# Side-chain swaps in an antibody against a serine hydrolase family protein

The target was a serine hydrolase family protein from Alphaproteobacteria.

Target sequence: MADYIILPGYTGSGEGHWQSLWQQADPEMRRFAPASWDRPDSADWIAALDRAVGEAQGPTVLVAHSLGCLLVAQWSALPGRSVAGAFLVAPPDPEAPDFPRAEAPGFVTVPQGRLGFPALIVASSNDPYATLDRQRRYAADWGAGIVGIGARGHINSASGLGDWPEGRNLLRAFTAGLGV

Starting antibody Fv: VH: QVQLVQSGAEVKKPGASVKVSCKASGYTFELYAISWVRQAPGQGIEWMGWIDGFSGFTNYAQKVQGRVTMTTDRSTSTAYMDLRSLRSDDTAVYYCARYVFPDSMIPPSEGAFDVWGQGTTVTVSS VL: DVVMTQSPLSLPVTLGQPASISCRSSQSLQDSNGNNYLNWFQQRPGQSPRRLIYKASNRASGVPDRFSGSGSGTDFTLKISRVEAEDVGFYYCMQDLNLRSTFGGGTKVEIK

Co-folded model of the target and the binder:
């Protein structure tokens, strides 16, 4: 039985976000706890992810959105960091015009190496923070699968998803494929 | 300089409709929502709803549900609020304000009604 | 919807003295990350509202440091450390925790 760690992006996932709604419905899902959502520090976020993974009671699957996806790439590049898999929703491009680089300067450098574990990118075709081509390059670099879900913006509470049952089914299928 | 500029004052009869515009400048329009509120003479502020600049998704206050339609035009960076079946108690100053969802990539110092339009007076008289 | 209750409704003040306005919500405005979604606005006579405070305690850009916000959960306070003549007008709290903004009834600040 897999443990799930929820990794929100910049400003944290609010009460209407699919991550929050999943967490309310599933006691196996826990949110990592960095010091600041509004001034993300990459070293702090890495340490917070280390703590959350260290507390897991079994095979661990990361469920990341946006900036949280960039955290996973940075974390995987460090020695000794491994999980059963990562579900990476809407990874942003730090070169996008409105990326919050002043607030999150430690996230502007994205590792290009393969992740140390299986991953699936869930991509929107019209994400304002990353082109589909950019997300395909992430998939190639990281050795991740990629699935498109149509024009869903940044796949957040503004995307009209509610608790996003289709996304939950994707996560379930991904987790089953890990054999945990 | 972030600005929201609204259309001019309107005088309407009961049963008519009014459409108020809110033109945005100085920021990337589609990354934010526009929230609409109104303030009747001598009264407090009443939320009417919002429209997201990217998706066009809307959320309306219960008391105006069924009478209000909010829309956007991305090419002109303009939001619209259309209120139908007007009554005398719809007399108010209508404001648009910039809104942002908590899970956006926008800094929290922005949004949450950080920028307001100048207001549009709508008078409904019989 | 979340009900916001302000007190007092009318606040006569003496220039140079402190003023305090309370806002209470019908349910907690704190999300699972610990953020409090409570904002304060000032509306001077004949003008649009202007944001003073966001997320309970953060001063908006250009707002004088005599304004401060505090509180959490269901109870919040706006303080003006030394009232000036330009502070006359209405003050409103607003919650936006659940994406359905609701305002308090307002507090009229006037010089006595």
């Amino acid at each position: 039985m897999a443990d799930y760690i929820i990794l929100p992006g910049y400003t944290g996932s609010g009460e209407g976000h699919w991550q929050s709604l999943w967490q309310q419905a599933d006691p196996e899902m826990r949110r990592f706890a960095p010091a600041s959502w509004d001034r993300p520090d990459s070293a702090d976020w890495i340490a917070a992810l280390d703590r959350a993974v260290g507390e897991a009671q079994g095979p661990t699957v990361l469920v990341a959105h946006s900036l949280g996806c960039l955290l996973v790439a940075q974390w995987s590049a460090l020695p000794g960091r491994s999980v059963a898999g990562a579900f990476l929703v809407a990874p942003p491009d730090p070169e996008a015009p409105d990326f919050p680089r002043a607030e999150a300067p430690g996230f502007v450098t994205v590792p290009q190496g393969r992740l140390g574990f299986p991953a699936l990118i869930v991509a929107s075709s019209n994400d304002p923070y990353a082109t589909l081509d950019r997300q395909r390059r992430y998939a190639a670099d990281w050795g991740a699968g990629i699935v498109g879900i149509g024009a869903r913006g940044h796949i957040n509470s503004a995307s009209g998803l509610g608790d996003w049952p289709e996304g939950r089914n994707l996560l379930r299928a991904f987790t089953a494929g890990l054999g945990v | 300089q972030v600005q929201l500029v609204q259309s001019g004052a309107e005088v309407k009869k009961p049963g008519a409709s009014v459409k108020v515009s809110c033109k945005a400048s100085g920021y990337t329009f589609e990354l934010y929502a526009i929230s609409w509120v109104r303030q009747a003479p001598g009264q407090g502020i009443e939320w009417m709803g919002w429209i997201d600049g990217f998706s066009g998704f809307t959320n309306y206050a219960q008391k105006v549900q069924g009478r209000v339609t909010m829309t956007t035009d991305r090419s002109t960076s303009t939001a619209y609020m259309d209120l139908r079946s007007l009554r005398s108690d719809d007399t108010a100053v209508y404001y648009c304000a910039r809104y942002v969802f908590p899970d956006s990539m926008i800094p929290p110092s922005e949004g949450a009604f950080d920028v307001w339009g100048q207001g549009t007076t709508v008078t409904v008289s019989s | 919807d979340v009900v916001m209750t302000q007190s007092p409704l009318s606040l006569p003040v003496t220039l140079g003295q402190p003023a305090s306005i309370s806002c209470r919500s019908s349910q907690s405005l704190q999300d699972s990350n610990g953020n409090n979604y409570l904002n304060w606005f000032q509306q001077r006579p004949g003008q649009s509202p202007r944001r003073l405070i966001y997320k309970a305690s953060n001063r908006a850009s250009g707002v004088p440091d005599r304004f401060s916000g505090s509180g959490s959960g269901t109870d919040f306070t706006l303080k003006i450390s030394r009232v000036e003549a330009e502070d006359v007008g209405f003050y409103y709290c607003m919650q936006d925790l659940n994406l359905r903004s609701t305002f308090g009834g307002g507090t009229k600040v006037e010089i006595k």

All structures and binding changes here were computed, not measured, and reflect how a structure prediction model rated each variant's interface.

## H:T28Y/H:D103N

Against the target, the H:T28Y/H:D103N variant was predicted to perform far worse than the starting design. (H: and L: mark the heavy and light chains, each numbered sequentially; target residues have no prefix.)

H:T28, in CDR-H1, had hydrogen-bonded to D98. H:D103, in CDR-H3, had nestled against H17, N156 and S157, hydrogen-bonding to both the backbone and side chain of S157. The variant could not be docked reliably, so its contacts were unknown. Asparagine lacks aspartate's charge and tyrosine is much bulkier than threonine, so either swap could have been responsible.

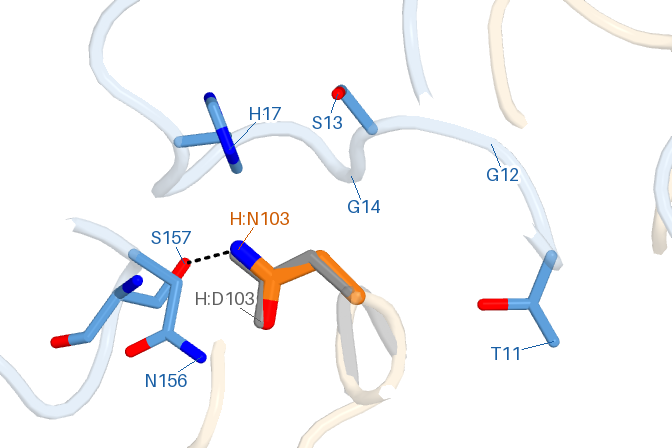
H:D103N near target residues T11, H17, N156 and S157, with the old side chain in gray, the new one in orange and the target in blue. Each close-up shows one of several predicted models, with close polar atoms joined by dashes; only those that persist from model to model count as bonds in the text.

## H:P107L

The way I see it, H:P107L was a large loss for predicted binding. The CDR-H3 proline had rested against E103, and with leucine the model found no dependable placement for the antibody. Proline restricts the backbone, so it may have been holding this long loop in a shape that fit the target.

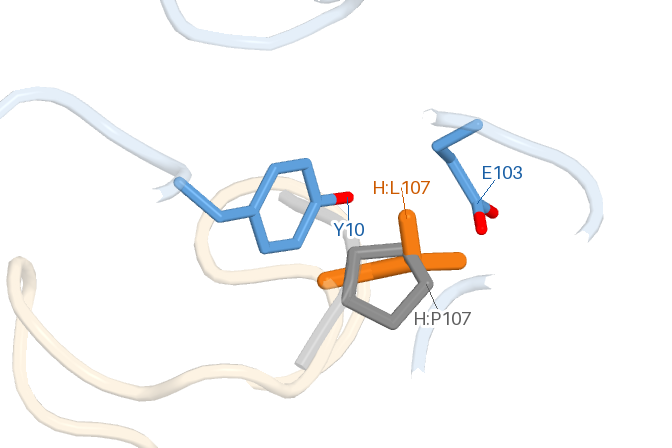
H:P107L with target residues Y10 and E103.

## H:F57V/H:D103L

With H:F57V/H:D103L in place, modelled binding was far weaker than for the starting design. H:F57, in CDR-H2, had lain against G160, and again no trustworthy complex emerged. A leucine side chain cannot make the aspartate's hydrogen bonds to S157. Both replacements of H:D103 had now accompanied a collapse, which made that position the likelier cause, though neither was tested alone.

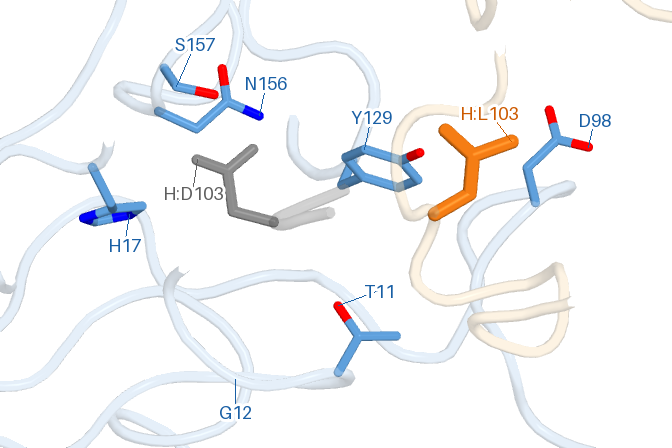
H:D103L, laid onto the earlier design's pose, near target residues H17, N156 and S157.

## L:S32R/L:N33W

With L:S32R/L:N33W, predicted binding came out weaker than for the starting design. In CDR-L1, L:S32 had hydrogen-bonded to E15 through both backbone and side chain, and arginine kept only the backbone bond. L:N33 had hydrogen-bonded to R31 and touched W37, whereas tryptophan leaned on S20, Q23 and R31. Added bulk apparently did not make up for the lost polar bonds, though the blame could not be divided between the swaps.

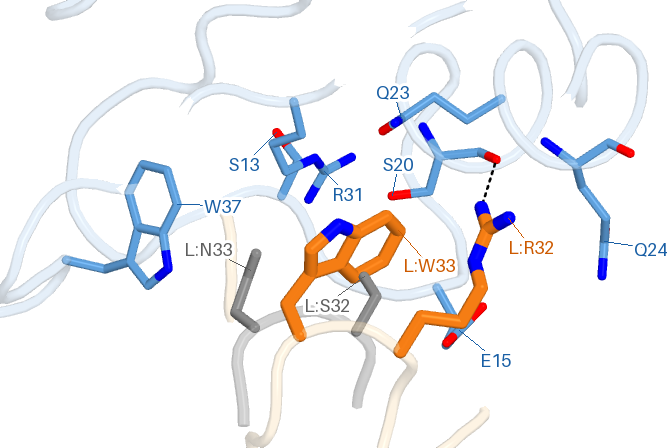
L:S32R/L:N33W among target residues E15, S20, Q23, R31 and W37.

## H:P102Q

Against the target, the H:P102Q variant did better in the prediction than the starting design, and became the best design so far. This CDR-H3 position made a backbone hydrogen bond to T11 before and after, while H:F54 lost its contact with P128. The contacts did not explain the gain. Perhaps removing proline's constraint here let the loop settle more comfortably.

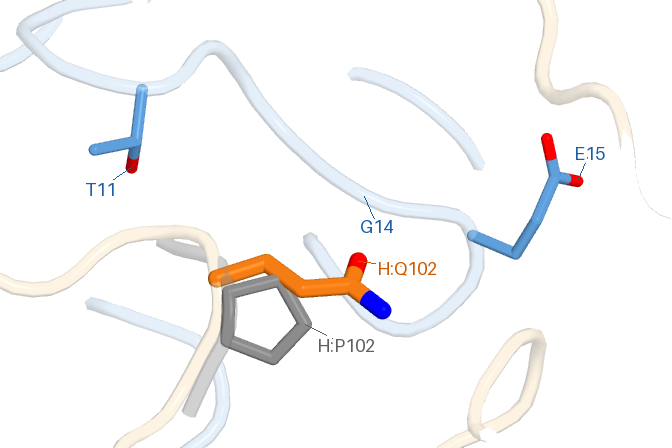
H:P102Q beside target residues T11, G14 and E15.

## H:E30T/H:F57V/H:Q102N

I read H:E30T/H:F57V/H:Q102N as a non-event for predicted binding, and it was not carried forward. Neither residue at H:30, in CDR-H1, touched the target consistently. Valine at H:57 still reached G160, asparagine at H:102 kept the backbone bond to T11, and H:F101 picked up a contact with S157. That valine was tolerated here added to the suspicion that H:D103L had caused the earlier collapse.

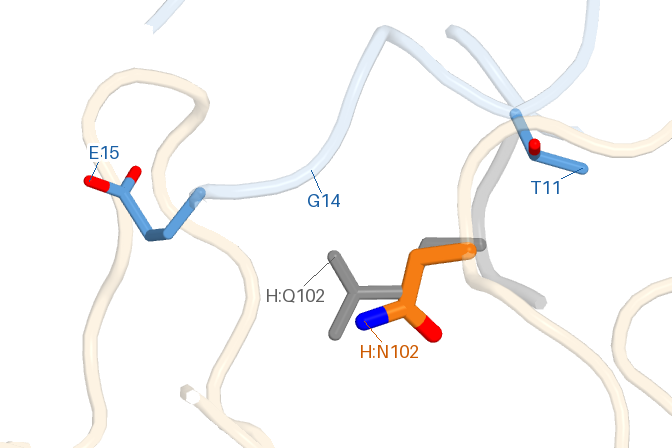
H:Q102N beside target residues T11, G14 and E15.

## H:F54L

With H:F54L in place, computed binding was stronger than for the best design so far, and the swap was kept. The CDR-H2 phenylalanine had sat against N126 and G153. Leucine settled against P128 instead, and H:L31 gained a contact with Y129. A smaller aliphatic side chain may simply have fit the nonpolar ring of P128 better.

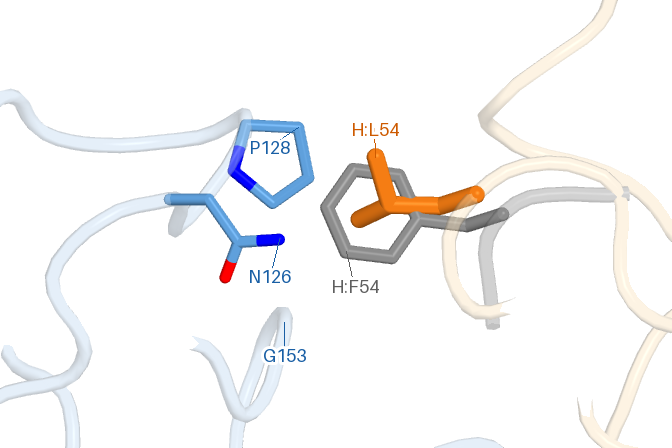
H:F54L with target residues N126, P128 and G153.

## H:F57Y/H:P108L/L:N35I

With H:F57Y/H:P108L/L:N35I, predicted binding came out about equal to the best design so far, which stayed unchanged. Tyrosine at H:57 preserved the G160 contact. Leucine at H:108, in CDR-H3, lost the proline's contact with D38, while neighboring H:P107 gained one with Y10. In CDR-L1, L:N35 had grazed T11, and isoleucine only grazed W37. L:D31 also came close to the similarly charged E15. These shifts were either minor or cancelled out.

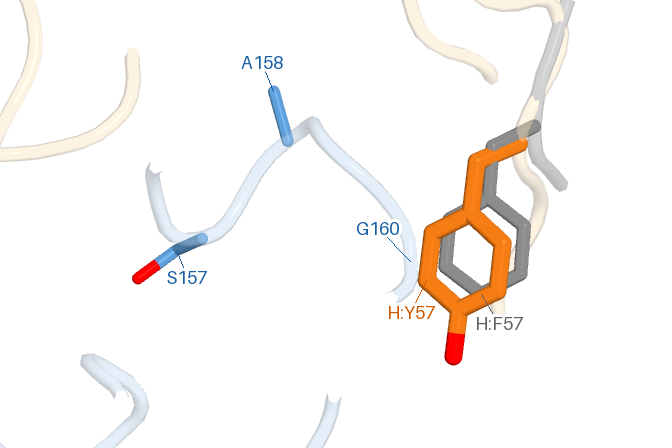
H:F57Y near target residues S157, A158 and G160.

## H:T28S/H:F57V/L:N35Q

Against the target, the H:T28S/H:F57V/L:N35Q variant was predicted to outperform the best design so far, and all three swaps were carried forward. Serine at H:28 gave up the hydrogen bond to D98 and only brushed it, while valine at H:57 stayed on G160. Glutamine at L:35, one carbon longer than asparagine, hydrogen-bonded to the T11 backbone and lay against W37. Elsewhere, L:L99 met G16 and H:L31 left Y129.

The glutamine's extra reach was a plausible source of the gain, but no variant isolated it.

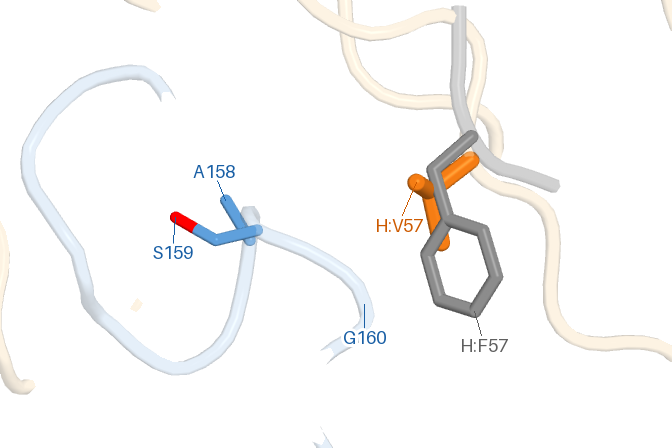
H:F57V near target residues A158, S159 and G160.

## H:D52Y/L:K55N

To my eye, H:D52Y/L:K55N was a large loss for modelled binding. Tyrosine at H:52, in CDR-H2, touched A158 as aspartate had, but nearby H:S55 lost its hydrogen bond to the A158 backbone. In CDR-L2, L:K55 had formed a salt bridge with D38, and the shorter, neutral asparagine made no lasting contact. L:N33 also lost its contact with G12 and its bond to the S13 backbone. The missing charge pair, crowding by tyrosine, or both could have done the damage.

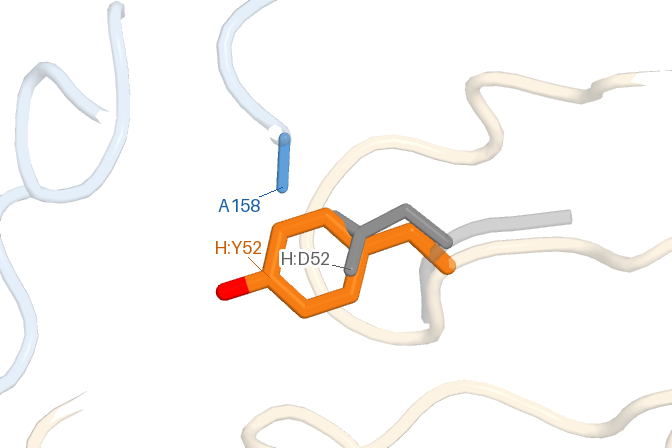
H:D52Y beside target residue A158.

## H:Q102G/L:S32H

With H:Q102G/L:S32H in place, predicted binding was stronger than for the best design so far, and both swaps were kept. Glycine at H:102 retained the backbone bond to T11 but dropped a contact that glutamine had been making with G14. Histidine at L:32 preserved serine's hydrogen bonds to E15 and also fitted against E15, S20, Q23 and R31.

Next door, L:N33 traded its bond to the S13 backbone for bonds to the G12 backbone and W37. L:Q35 lost touch with W37, and L:D31 again sat near E15. Unlike the earlier arginine, histidine added contact without sacrificing the side-chain bond to E15, which may be why it suited the spot.

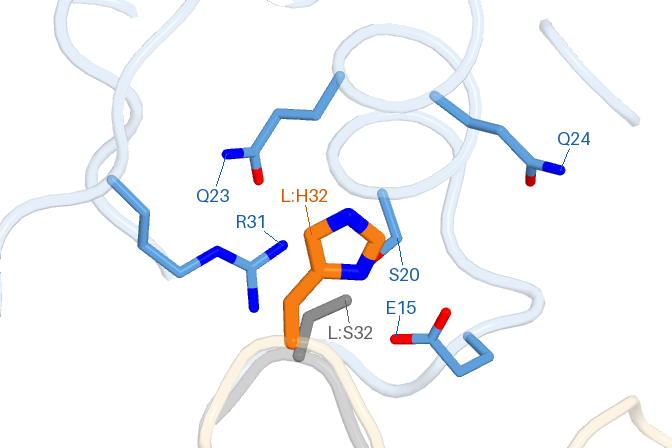
L:S32H among target residues E15, S20, Q23, Q24 and R31.

## H:M105R

With H:M105R, computed binding came out far weaker than for the best design so far. The CDR-H3 methionine had filled a largely nonpolar pocket formed by P92, F99, P100, Y129 and H154. Arginine still touched F99, P100 and Y129 but lost P92 and H154, and H:P107 came away from E103. Putting a charge into that pocket without an acidic partner was probably costly.

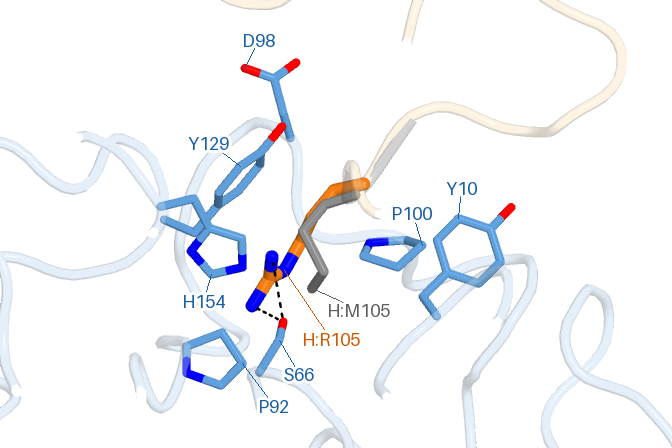
H:M105R with target residues including P92, P100, Y129 and H154.

## H:M105L

Against the target, the H:M105L variant was predicted to perform on par with the best design so far, so methionine stayed. Leucine kept P92, P100 and Y129, and exchanged F99 and H154 for Y10. Together with the arginine result, this suggested that the pocket cared more about hydrophobic character than exact shape.

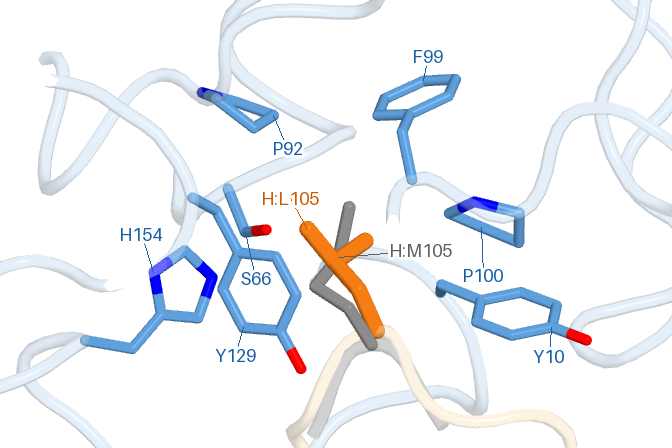
H:M105L with target residues including Y10, P92, F99, P100 and Y129.

## H:G102Q

As I see it, H:G102Q made little difference to predicted binding, and glycine stayed. The returning glutamine kept the backbone bond to T11 and regained G14, while H:M105 lost its contact with H154. Since undoing the glycine swap cost essentially nothing, the earlier gain from H:Q102G/L:S32H most likely belonged to the histidine.

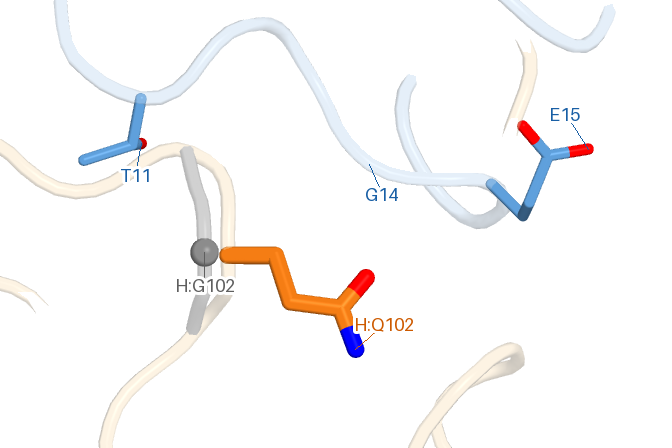
H:G102Q beside target residues T11, G14 and E15.

## The final design

The best design overall carried H:T28S/H:F54L/H:F57V/H:P102G/L:S32H/L:N35Q. Its predicted binding was far better than that of the starting design, and its interface was modelled with confidence.

Final sequence: VH: QVQLVQSGAEVKKPGASVKVSCKASGYSFELYAISWVRQAPGQGIEWMGWIDGLSGVTNYAQKVQGRVTMTTDRSTSTAYMDLRSLRSDDTAVYYCARYVFGDSMIPPSEGAFDVWGQGTTVTVSS VL: DVVMTQSPLSLPVTLGQPASISCRSSQSLQDHNGQNYLNWFQQRPGQSPRRLIYKASNRASGVPDRFSGSGSGTDFTLKISRVEAEDVGFYYCMQDLNLRSTFGGGTKVEIK

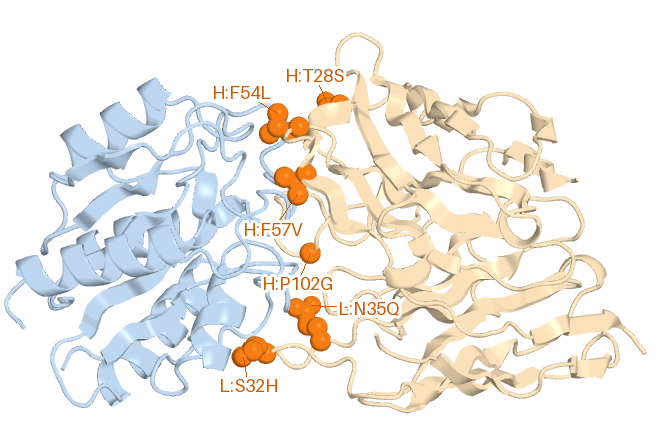
The whole final complex, with the target in pale blue, the antibody in pale orange and side chains that differ from the start as orange spheres.

## What this target wants from a binder

The predictions favored a CDR-H3 with a hydrophobic side chain at H:105, either methionine or leucine, in the pocket around P92, P100 and Y129. They also favored proline at H:107 and, on evidence from paired swaps, aspartate at H:103 against S157. H:102 bonded to T11 through its backbone and accepted glycine, glutamine or, in combination, asparagine; glutamine beat the original proline.

In CDR-H2, leucine was preferred to phenylalanine at H:54, beside P128, while H:57 tolerated valine or an aromatic ring against G160. On the light chain, the predictions favored polar side chains able to hydrogen-bond to the target's loops. Histidine at L:32, facing E15, had the clearest support. Asparagine at L:33, glutamine at L:35 and the L:K55 salt bridge to D38 also belonged to the best design, though none was tested alone.

The predictions argued against arginine in the H:105 pocket and leucine at H:107. Less certainly, because the swaps came in pairs, they also argued against replacing H:D103, removing the charge at L:55, or putting large aromatic side chains at H:52 and L:33.